The target is aminodeoxychorismate synthase component I from unclassified Candidatus Hadarchaeia.

Target sequence: MNSENTAILGPGWGLGKFLTFFENPVEVVIMKGSIRRFFRKLSTLLDDGLIGIGYFGYELSQDFLPVRFRANKLKIGIPPSAFMFFDGGAKISKMFVGKDGETKIEPTIEKREFLRMVERIKEYIAKGDVYEVNISQRFDFVSSCKPLEIFSNLIRAQPAPFTCFLDFSDFQIISGSMELFLKRNGKRIMTRPIKGTRPRHPNVRIDREMVKDLRESEKERAENLMIVDLMRNDLSKVCEFGSVRVTKLFEVEGFSTLYQMFSEVIGRLRNGMSLQDILVATFPPGSVTGAPKMRAMEIIEELEPHRREPYCGATAVVMPTGDFTMSVAIRTMAMRNGYGAFWVGGGITWDSDPEAEYDETVVKAVATCKALGLEKLEV

Starting minibinder sequence: SEEFRELLKFLTKLIKLLAIWIPAFRKKMKKVRDPEERKELLEKGKEIMRRFFEAIRDVIEMMEEVL

A model of the two together, with the target as the first chain:
């Protein structure tokens, strides 16, 4: 099955339970060098009445913020941003069945190195530099499955609203994100930060306890509130004075496999706010960096031996009207020529236990391994 | 039915995208002065219209199957 130059969007981007296929793009735009030329090109294609589907990689933030990314880090080597532009003649299809294959996965750092990273972050917290840093591990993999087959396996194993598959021919992005970054409808802009997850359980009584435990968790509420405050601050930079409001706080939403706590923040954009203006004010998502954002990003760059690339950036659908939907690019993989990477991260606070944090990343990595067709993570 | 409502939402989106594209295409046609370039642009526009109509037809067929 040939998936070159294709975008596939999950149910949260469109009509609910359908996969939406966009094929044969009118144009593919790869960011090379000038961010100003890149956004001007996007704007021109939107003015032509086309739909843009693509991503903003984490390291694109160096063009928005006074942050520097070191050259000699482990990377797949995909562009900081790329978009496919379509005429909108999209198709609906039912989810197809993935293909069995062989996948080998390797961590890129050892356990002791991860523990040291957590301890280092706790030192920064003790000094007062930050309150929280989201730190990650990168896992490399090689698979006999085609990228589209991996996407099919991922959405079957762990359905999520903002799943998407982006095939730029030279590389692919596969995302199983559950988190909205930003949604714009006219002058209305919204975000729904998530923190806190509990598994669903087949036993009804235990399942209800999972919801109650999550809803009442002081830790999860405190972490979610911190991100809500970050997003309120970011949105206030592009919204009309007094228009930024929290409309939902500490709500619990159920999915087929899990429950998540979320909050909702809305605002009314000032006149003339472009896509680029909004990204300058808000990117990368606060939920996947830390507090304060700039200092957390400096610490992430100091500690992580790898580039994040698509991870903790955004995948996006941009309409010719200027409306858009962006996910937080978590549960995200990048592939090139059968080689791939995925990232697993978590928020580190003063109270974090390094061993517990490592164990949590292993749990998350195992879930990704199941989507790739492996029963066990071989470390 | 819930499937019918979801298909109707998608059909509505396709129609809205077409309604946005048509004026944008007409504006682009007005800017092109060279007769050969104008012919090429018109042929590309016809192909895009075909893809929109094919997508719309497919959704209508799915809606009929759900009934």
């Amino acid at each position: 099955m040939n998936s070159e130059n294709t975008a596939i969007l999950g149910p949260g981007w469109g009509l609910g339970k359908f996969l939406t296929f966009f094929e044969n793009p009118v144009e593919v735009v790869i960011m090379k060098g000038s961010i100003r030329r890149f956004f001007r090109k996007l704007s021109t294609l939107l003015d032509d009445g086309l739909i843009g589907i693509g991503y903003f990689g984490y390291e694109l933030s160096q063009d928005f913020l006074p942050v520097r990314f070191r050259a000699n880090k482990l990377k797949i080597g995909i562009p900081p941003s790329a978009f496919m532009f379509f005429d909108g003649g999209a198709k609906i299809s039912k989810m197809f069945v993935g293909k069995d294959g062989e996948t080998k996965i390797e961590p890129t750092i050892e356990k002791r190195e991860f523990l040291r990273m957590v301890e280092r972050i706790k030192e920064y917290i003790a000094k007062g530099d930050v309150y929280e840093v989201n730190i990650s591990q990168r896992f490399d993999f090689v698979s006999s499955c085609k990228p589209l087959e991996i996407f099919s396996n991922l959405i079957r194993a762990q359905p999520a609203p903002f799943t998407c598959f982006l095939d730029f021919s030279d590389f692919q992005i596969i995302s199983g994100s559950m988190e909205l970054f930003l949604k714009r409808n006219g002058k209305r802009i919204m975000t729904r930060p998530i923190k806190g997850t509990r598994p669903r359980h087949p036993n009804v009584r235990i399942d209800r306890e999972m919801v109650k435990d999550l809803r009442e968790s002081e830790k999860e509420r405190a972490e979610n509130l911190m991100i809500v405050d970050l997003m309120r601050n970011d949105l206030s930079k592009v919204c009309e004075f007094g228009s930024v409001r929290v409309t939902k706080l500490f709500e619990v939403e159920g999915f087929s496999t899990l429950y998540q706590m979320f909050s909702e923040v809305i605002g009314r954009l000032r006149n003339g706010m472009s896509l680029q203006d909004i990204l300058v004010a808000t990117f990368p998502p606060g939920s996947v960096t830390g507090a304060p954002k700039m200092r957390a990003m400096e610490i992430i760059e100091e500690l992580e031996p790898h580039r994040r690339e698509p991870y903790c950036g955004a995948t996006a659908v941009v309409m010719p009207t200027g409306d858009f939907t962006m996910s937080v690019a978590i549960r995200t993989m990048a592939m090139r020529n059968g080689y791939g990477a995925f990232w697993v991260g978590g928020g580190i606070t003063w109270d974090s236990d390094p061993e517990a944090e490592y164990d949590e990343t292993v749990v998350k990595a195992v879930a990704t391994c199941k989507a790739l067709g492996l029963e066990k993570l071989e470390v | 039915s819930e499937e019918f409502r979801e298909l109707l939402k998608f059909l509505t989106k396709l129609i809205k995208l077409l309604a946005i594209w048509i004026p944008a295409f007409r504006k682009k046609m007005k800017k092109v002065r060279d007769p050969e370039e104008r012919k090429e642009l018109l042929e590309k526009g016809k192909e895009i219209m075909r893809r929109f109509f094919e997508a719309i037809r497919d959704v209508i067929e799915m809606m009929e199957e759900v009934l």

Nothing here has been measured in a laboratory: every structure and every effect on binding is a computed prediction.

Problem: Lys9, on the binder's first helix, makes no lasting contact with the target. Is the K9Q variant predicted to bind less well than the starting design?

Solution: Yes, less well, so the starting design remains the current lead. Gln9 finds no regular partner either, and a new salt bridge between binder Glu3 and target Lys94 brings no net benefit. The contacts do not explain the decline.

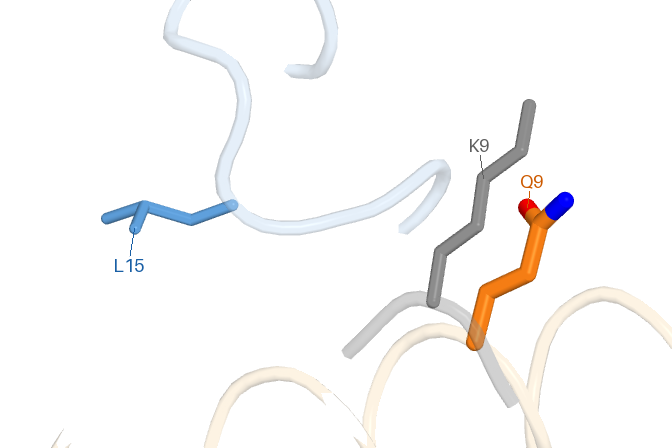
The K9Q mutation beside target Leu15, with the old side chain in gray, the new one in orange and the target in blue. Each close-up shows one of several predicted models, with close polar atoms joined by dashes; the text counts only contacts that most of the models share.

Problem: Glu6, on the binder's first helix, rests against target Phe18. Is the E6Y variant expected to outperform the current lead at binding?

Solution: No, it is predicted to underperform badly, and Glu6 stays. The variant cannot be placed reliably on the target, so there are no new contacts to read. Pairing one aromatic ring with another is often favorable, but tyrosine may be too bulky here, or the glutamate's charge may matter.

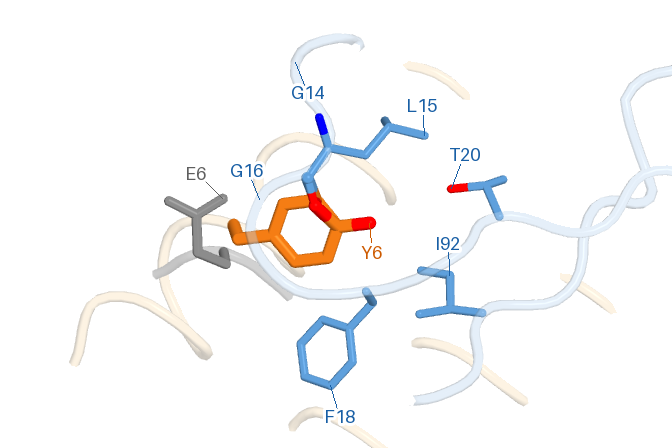
The E6Y mutation with target Gly14, Leu15, Gly16, Phe18, Thr20 and Ile92.

Problem: Lys13, on the binder's first helix, only grazes target Gly14. Is K13Q deleterious to predicted binding?

Solution: No, it is advantageous, and this variant becomes the current lead. Gln13 has no persistent contact with the target, so no new interaction accounts for the gain. Perhaps a neutral side chain is easier to accommodate beside this target loop than a positive one.

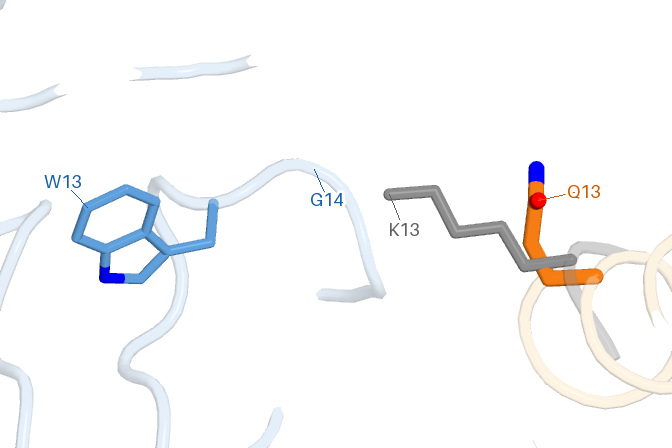
The K13Q mutation beside target Trp13 and Gly14.

Problem: Ile20, on the binder's first helix, sits against Pro320 in a target loop. Might I20E make the design a weaker binder in the prediction?

Solution: Yes, a far weaker one, and the mutation is dropped. No dependable bound arrangement emerges. Isoleucine offers a nonpolar surface to the proline ring, whereas glutamate would probably have to shed water from its charged group with nothing to compensate.

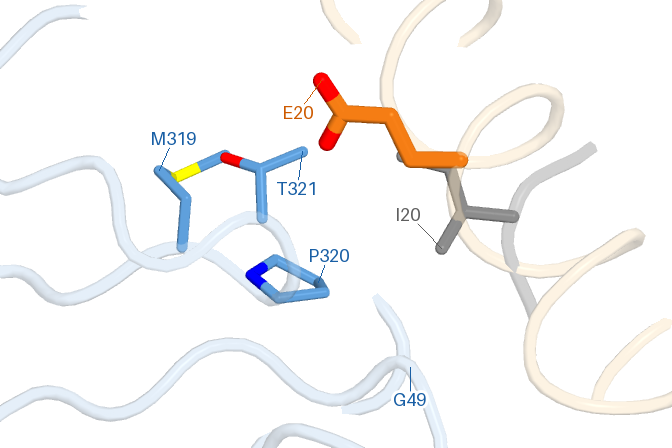
The I20E mutation with target Gly49, Met319, Pro320 and Thr321.

Problem: Binder Lys9 still lacks a regular partner on the target. What is the predicted binding consequence of the K9F variant?

Solution: Improvement. K9F joins K13Q in the current lead. Phe9 lies against target Leu15 and Gly16, and binder Gln13, a helical turn away, now meets Leu15 too. The ring likely extends the interface by covering a nonpolar part of this loop, which neither lysine nor glutamine engages from position 9.

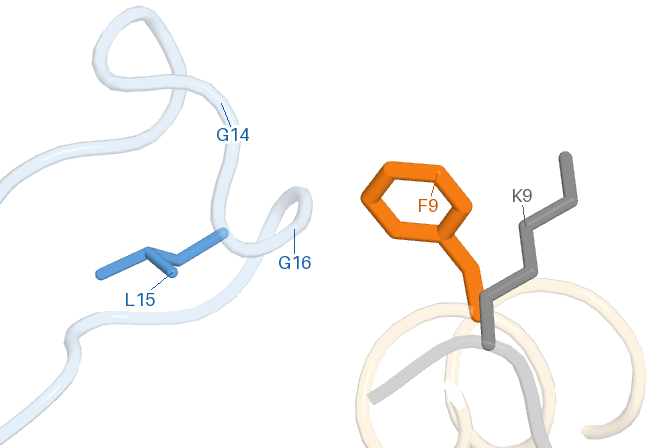
The K9F mutation beside target Gly14, Leu15 and Gly16.

Problem: In the current lead, binder Ile20 touches target Pro320 and Thr321. Is the I20W variant predicted to bind less well?

Solution: Yes, much less well, and Ile20 is retained. The binder's position on the target becomes uncertain. Since tryptophan is largely nonpolar, yet fares poorly as glutamate does, this site seems to require a compact shape as well as hydrophobic character.

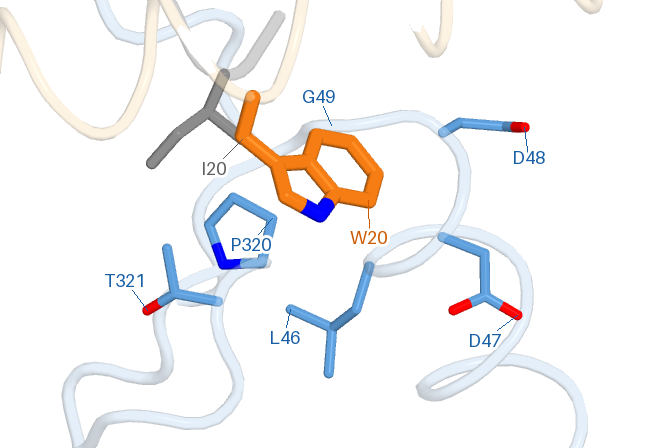
The I20W mutation with target Leu46, Asp47, Asp48, Gly49, Pro320 and Thr321.

Problem: Lys28, late in the binder's first helix, leans on target Asp48 and forms a salt bridge with it. Does the K28E variant outperform the current lead in modelled binding?

Solution: No, it underperforms by a wide margin and is set aside. The prediction yields no trustworthy complex. Reversing the charge removes the basis of the salt bridge and probably creates repulsion from the target's acidic pair, Asp47 and Asp48.

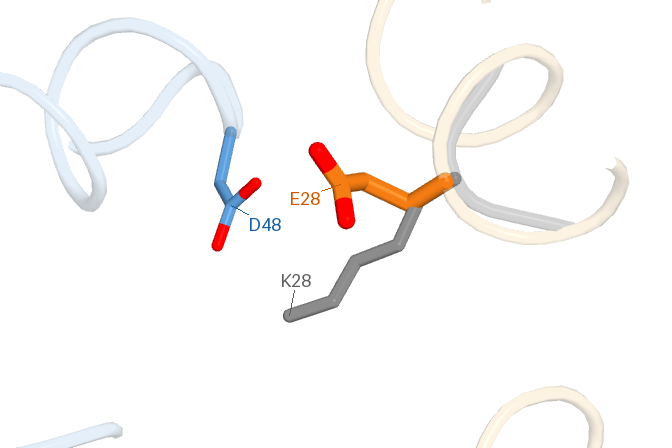
The K28E variant laid onto the earlier design's pose, beside target Asp48.

Problem: Phe52, on the binder's second helix, lies over target Asp87 and Gly88. Is F52Q predicted to be deleterious to binding?

Solution: No, it is advantageous, and the current lead now carries K9F, K13Q and F52Q. Gln52 touches the same target residues. Nearby, binder Ile48 gains contact with target Val26, while binder Arg51 loses its close packing with Asp87 but keeps the salt bridge. A polar amide plausibly suits an aspartate and a stretch of loop backbone better than a large hydrophobic ring does.

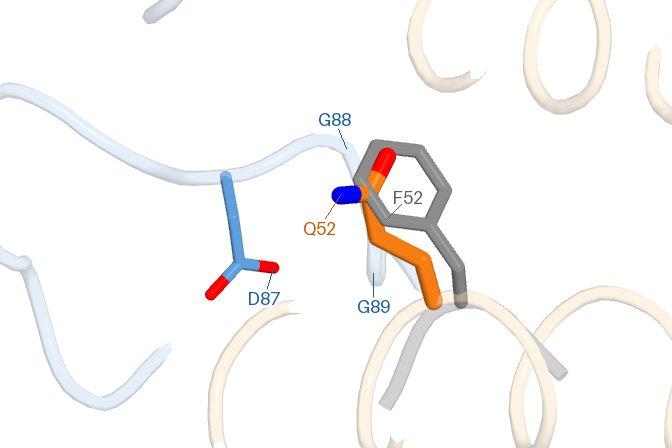
The F52Q mutation beside target Asp87, Gly88 and Gly89.

Problem: Trp21, on the binder's first helix, rests on target Gly49. Would you expect W21Y to make the design a weaker binder?

Solution: Not weaker, just about equivalent in the prediction, so the current lead keeps Trp21. Tyr21 touches target Gly49 and Leu50, binder Leu14 reaches target Ala90, and binder Arg51 again packs against target Asp87. Either aromatic ring appears able to cover the glycine, and the added contacts bring no clear advantage.

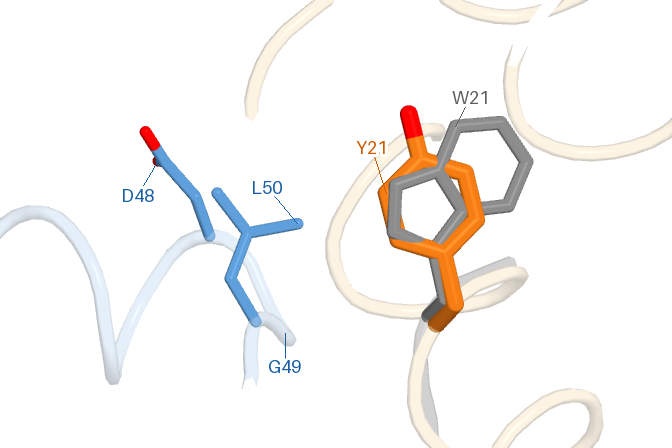
The W21Y mutation beside target Asp48, Gly49 and Leu50.

Problem: Binder Gln13 lies against target Leu15. What verdict describes the effect of Q13M on computed binding?

Solution: None. Gln13 stays. Met13 keeps the contact with Leu15, while binder Phe10 loses touch with target Lys91. The similar showing of glutamine and methionine fits the idea that this position favors an uncharged side chain, with little to gain from extra hydrophobicity.

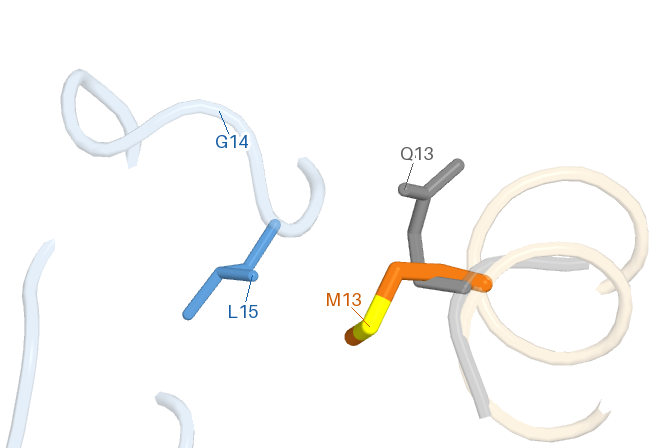
The Q13M mutation beside target Gly14 and Leu15.

Problem: With F52Q now in place, binder Ile20 still meets target Pro320 and Thr321. In this background, is the I20W variant predicted to bind less well than the current lead?

Solution: Yes, far less well again, and it is not kept. This time the complex can be modelled, with Trp20 touching the same target residues. However, binder Leu17 loses target Met319, and binder Phe10 loses target Lys91. The large ring may preserve its own contacts at the cost of unseating other parts of the helix.

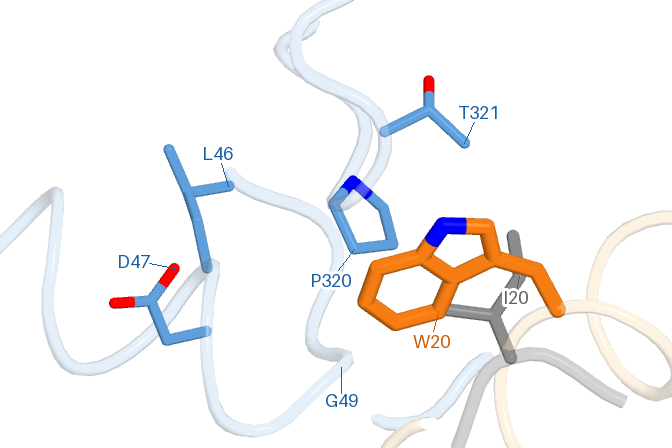
The I20W mutation with target Leu46, Asp47, Gly49, Pro320 and Thr321.

Problem: Binder Trp21 covers target Gly49. Is the W21Q variant predicted to outperform the current lead at binding?

Solution: No, it underperforms severely, and Trp21 remains. Gln21 forms hydrogen bonds to the backbone of target Gly49 and Asp87 and touches Gly49 and Ile51. Its neighbors shift as well: binder Leu17 trades target Gly88 and Pro320 for Ile51, binder Ala24 moves from target Asp48 to Pro320, and binder Lys28 picks up target Asp47. Given that tyrosine is tolerated, a broad ring probably seats the helix in a way these hydrogen bonds cannot replace.

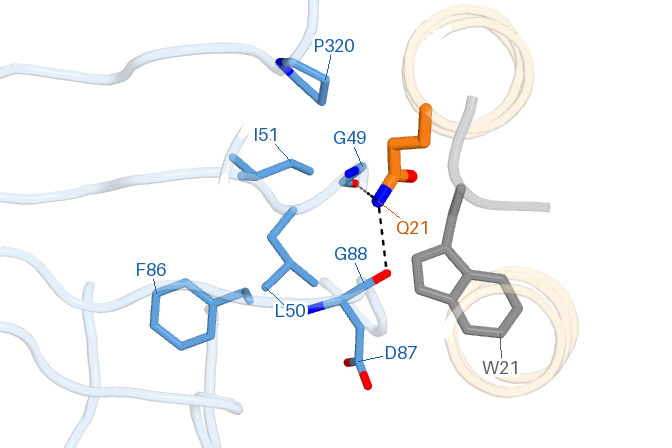
The W21Q mutation with target Gly49, Leu50, Ile51, Phe86, Asp87, Gly88 and Pro320.

Problem: Phe10, on the binder's first helix, nestles among target Thr20, Ala90, Lys91 and Ile92. Is F10Y deleterious to modelled binding?

Solution: Yes, strongly deleterious, and Phe10 is kept. The variant has no convincing placement on the target. Tyrosine adds only a hydroxyl group, which suggests that this site lacks either the room for it or a hydrogen-bonding partner to satisfy it.

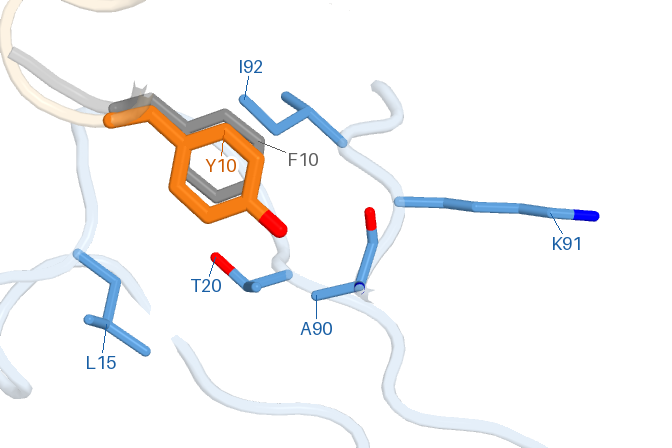
The F10Y mutation with target Leu15, Thr20, Ala90, Lys91 and Ile92.

Problem: Arg51, on the binder's second helix, forms a salt bridge with target Asp87. Might R51E weaken predicted binding?

Solution: Yes, greatly, and the current lead is unchanged. Glu51 merely brushes target Gly89, the salt bridge is gone, and binder Leu17 loses contact with target Pro320. A likely cause is repulsion between the new carboxylate and Asp87.

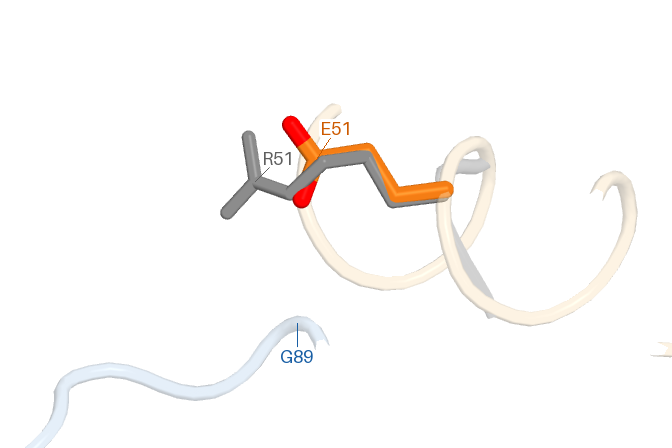
The R51E mutation near target Gly89, with the old binder laid onto the new pose.

Problem: Start again from binder Arg51 paired with target Asp87. What is the predicted binding consequence of the R51N variant?

Solution: None. The current lead keeps Arg51. Asn51 replaces the salt bridge with a hydrogen bond to Asp87, and binder Leu17 gains contact with target Ile51. A positive charge therefore seems dispensable here, provided the side chain can donate a hydrogen bond to the aspartate and does not repel it.

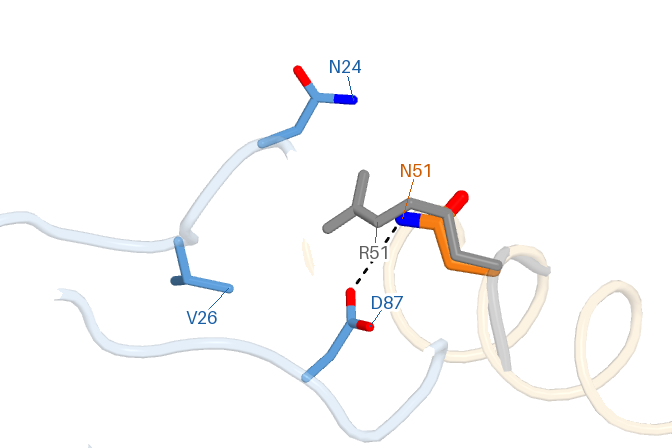
The R51N mutation with target Asn24, Val26 and Asp87.

Problem: The ring of binder Phe10 contacts target Thr20, Ala90, Lys91 and Ile92. Is the F10N variant expected to bind less well than the current lead?

Solution: Yes, far less well, and it is discarded. The prediction cannot settle on a bound position. Small, polar asparagine probably leaves this largely nonpolar site unfilled. Together with the tyrosine result, this points to a need for both the size and the hydrophobicity of phenylalanine.

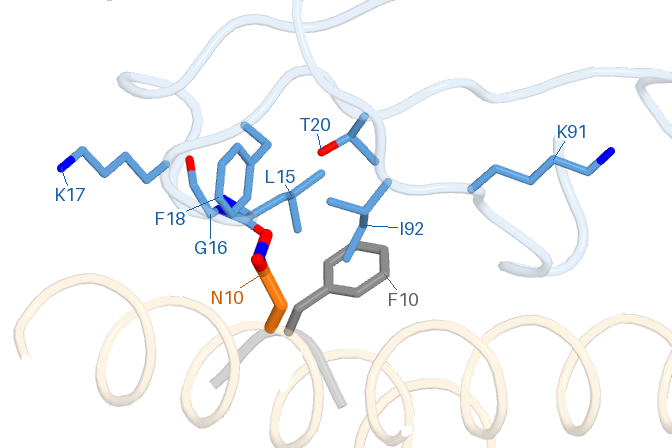
The F10N mutation with target Leu15, Gly16, Lys17, Phe18, Thr20, Lys91 and Ile92.

The best design overall carries K9F, K13Q and F52Q. It is predicted to bind far better than the starting design, and its interface is modelled with confidence.

Final sequence: SEEFRELLFFLTQLIKLLAIWIPAFRKKMKKVRDPEERKELLEKGKEIMRRQFEAIRDVIEMMEEVL

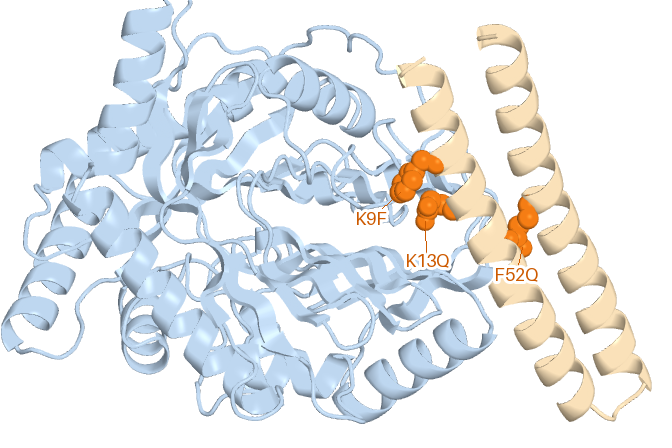
The whole final complex, with the target in pale blue, the binder in pale orange and the side chains changed by K9F, K13Q and F52Q as orange spheres.

Against this target, the predictions favor closely fitted nonpolar side chains along the binder's first helix. Phe10 occupies the site formed by target Thr20, Ala90, Lys91 and Ile92, and binder Phe9 covers target Leu15 and Gly16. Binder position 20 does best with compact isoleucine against target Pro320 and Thr321, and position 21 with tryptophan or tyrosine over target Gly49. Binder Leu7, Leu17, Ala24, Ile48, Ala55 and Met62 also line the interface, though their preferences are untested.

Near the target's aspartates, the predictions favor complementary polar groups: binder Lys28 opposite Asp48, and arginine or asparagine at position 51 together with Gln52 opposite Asp87. They also prefer uncharged glutamine or methionine at binder position 13, and glutamate over tyrosine at position 6, beside target Phe18. The binder changes they disfavor most are glutamate at 20, 28 or 51, tryptophan at 20, glutamine at 21, tyrosine at 6, and a polar replacement for Phe10, even one as similar as tyrosine.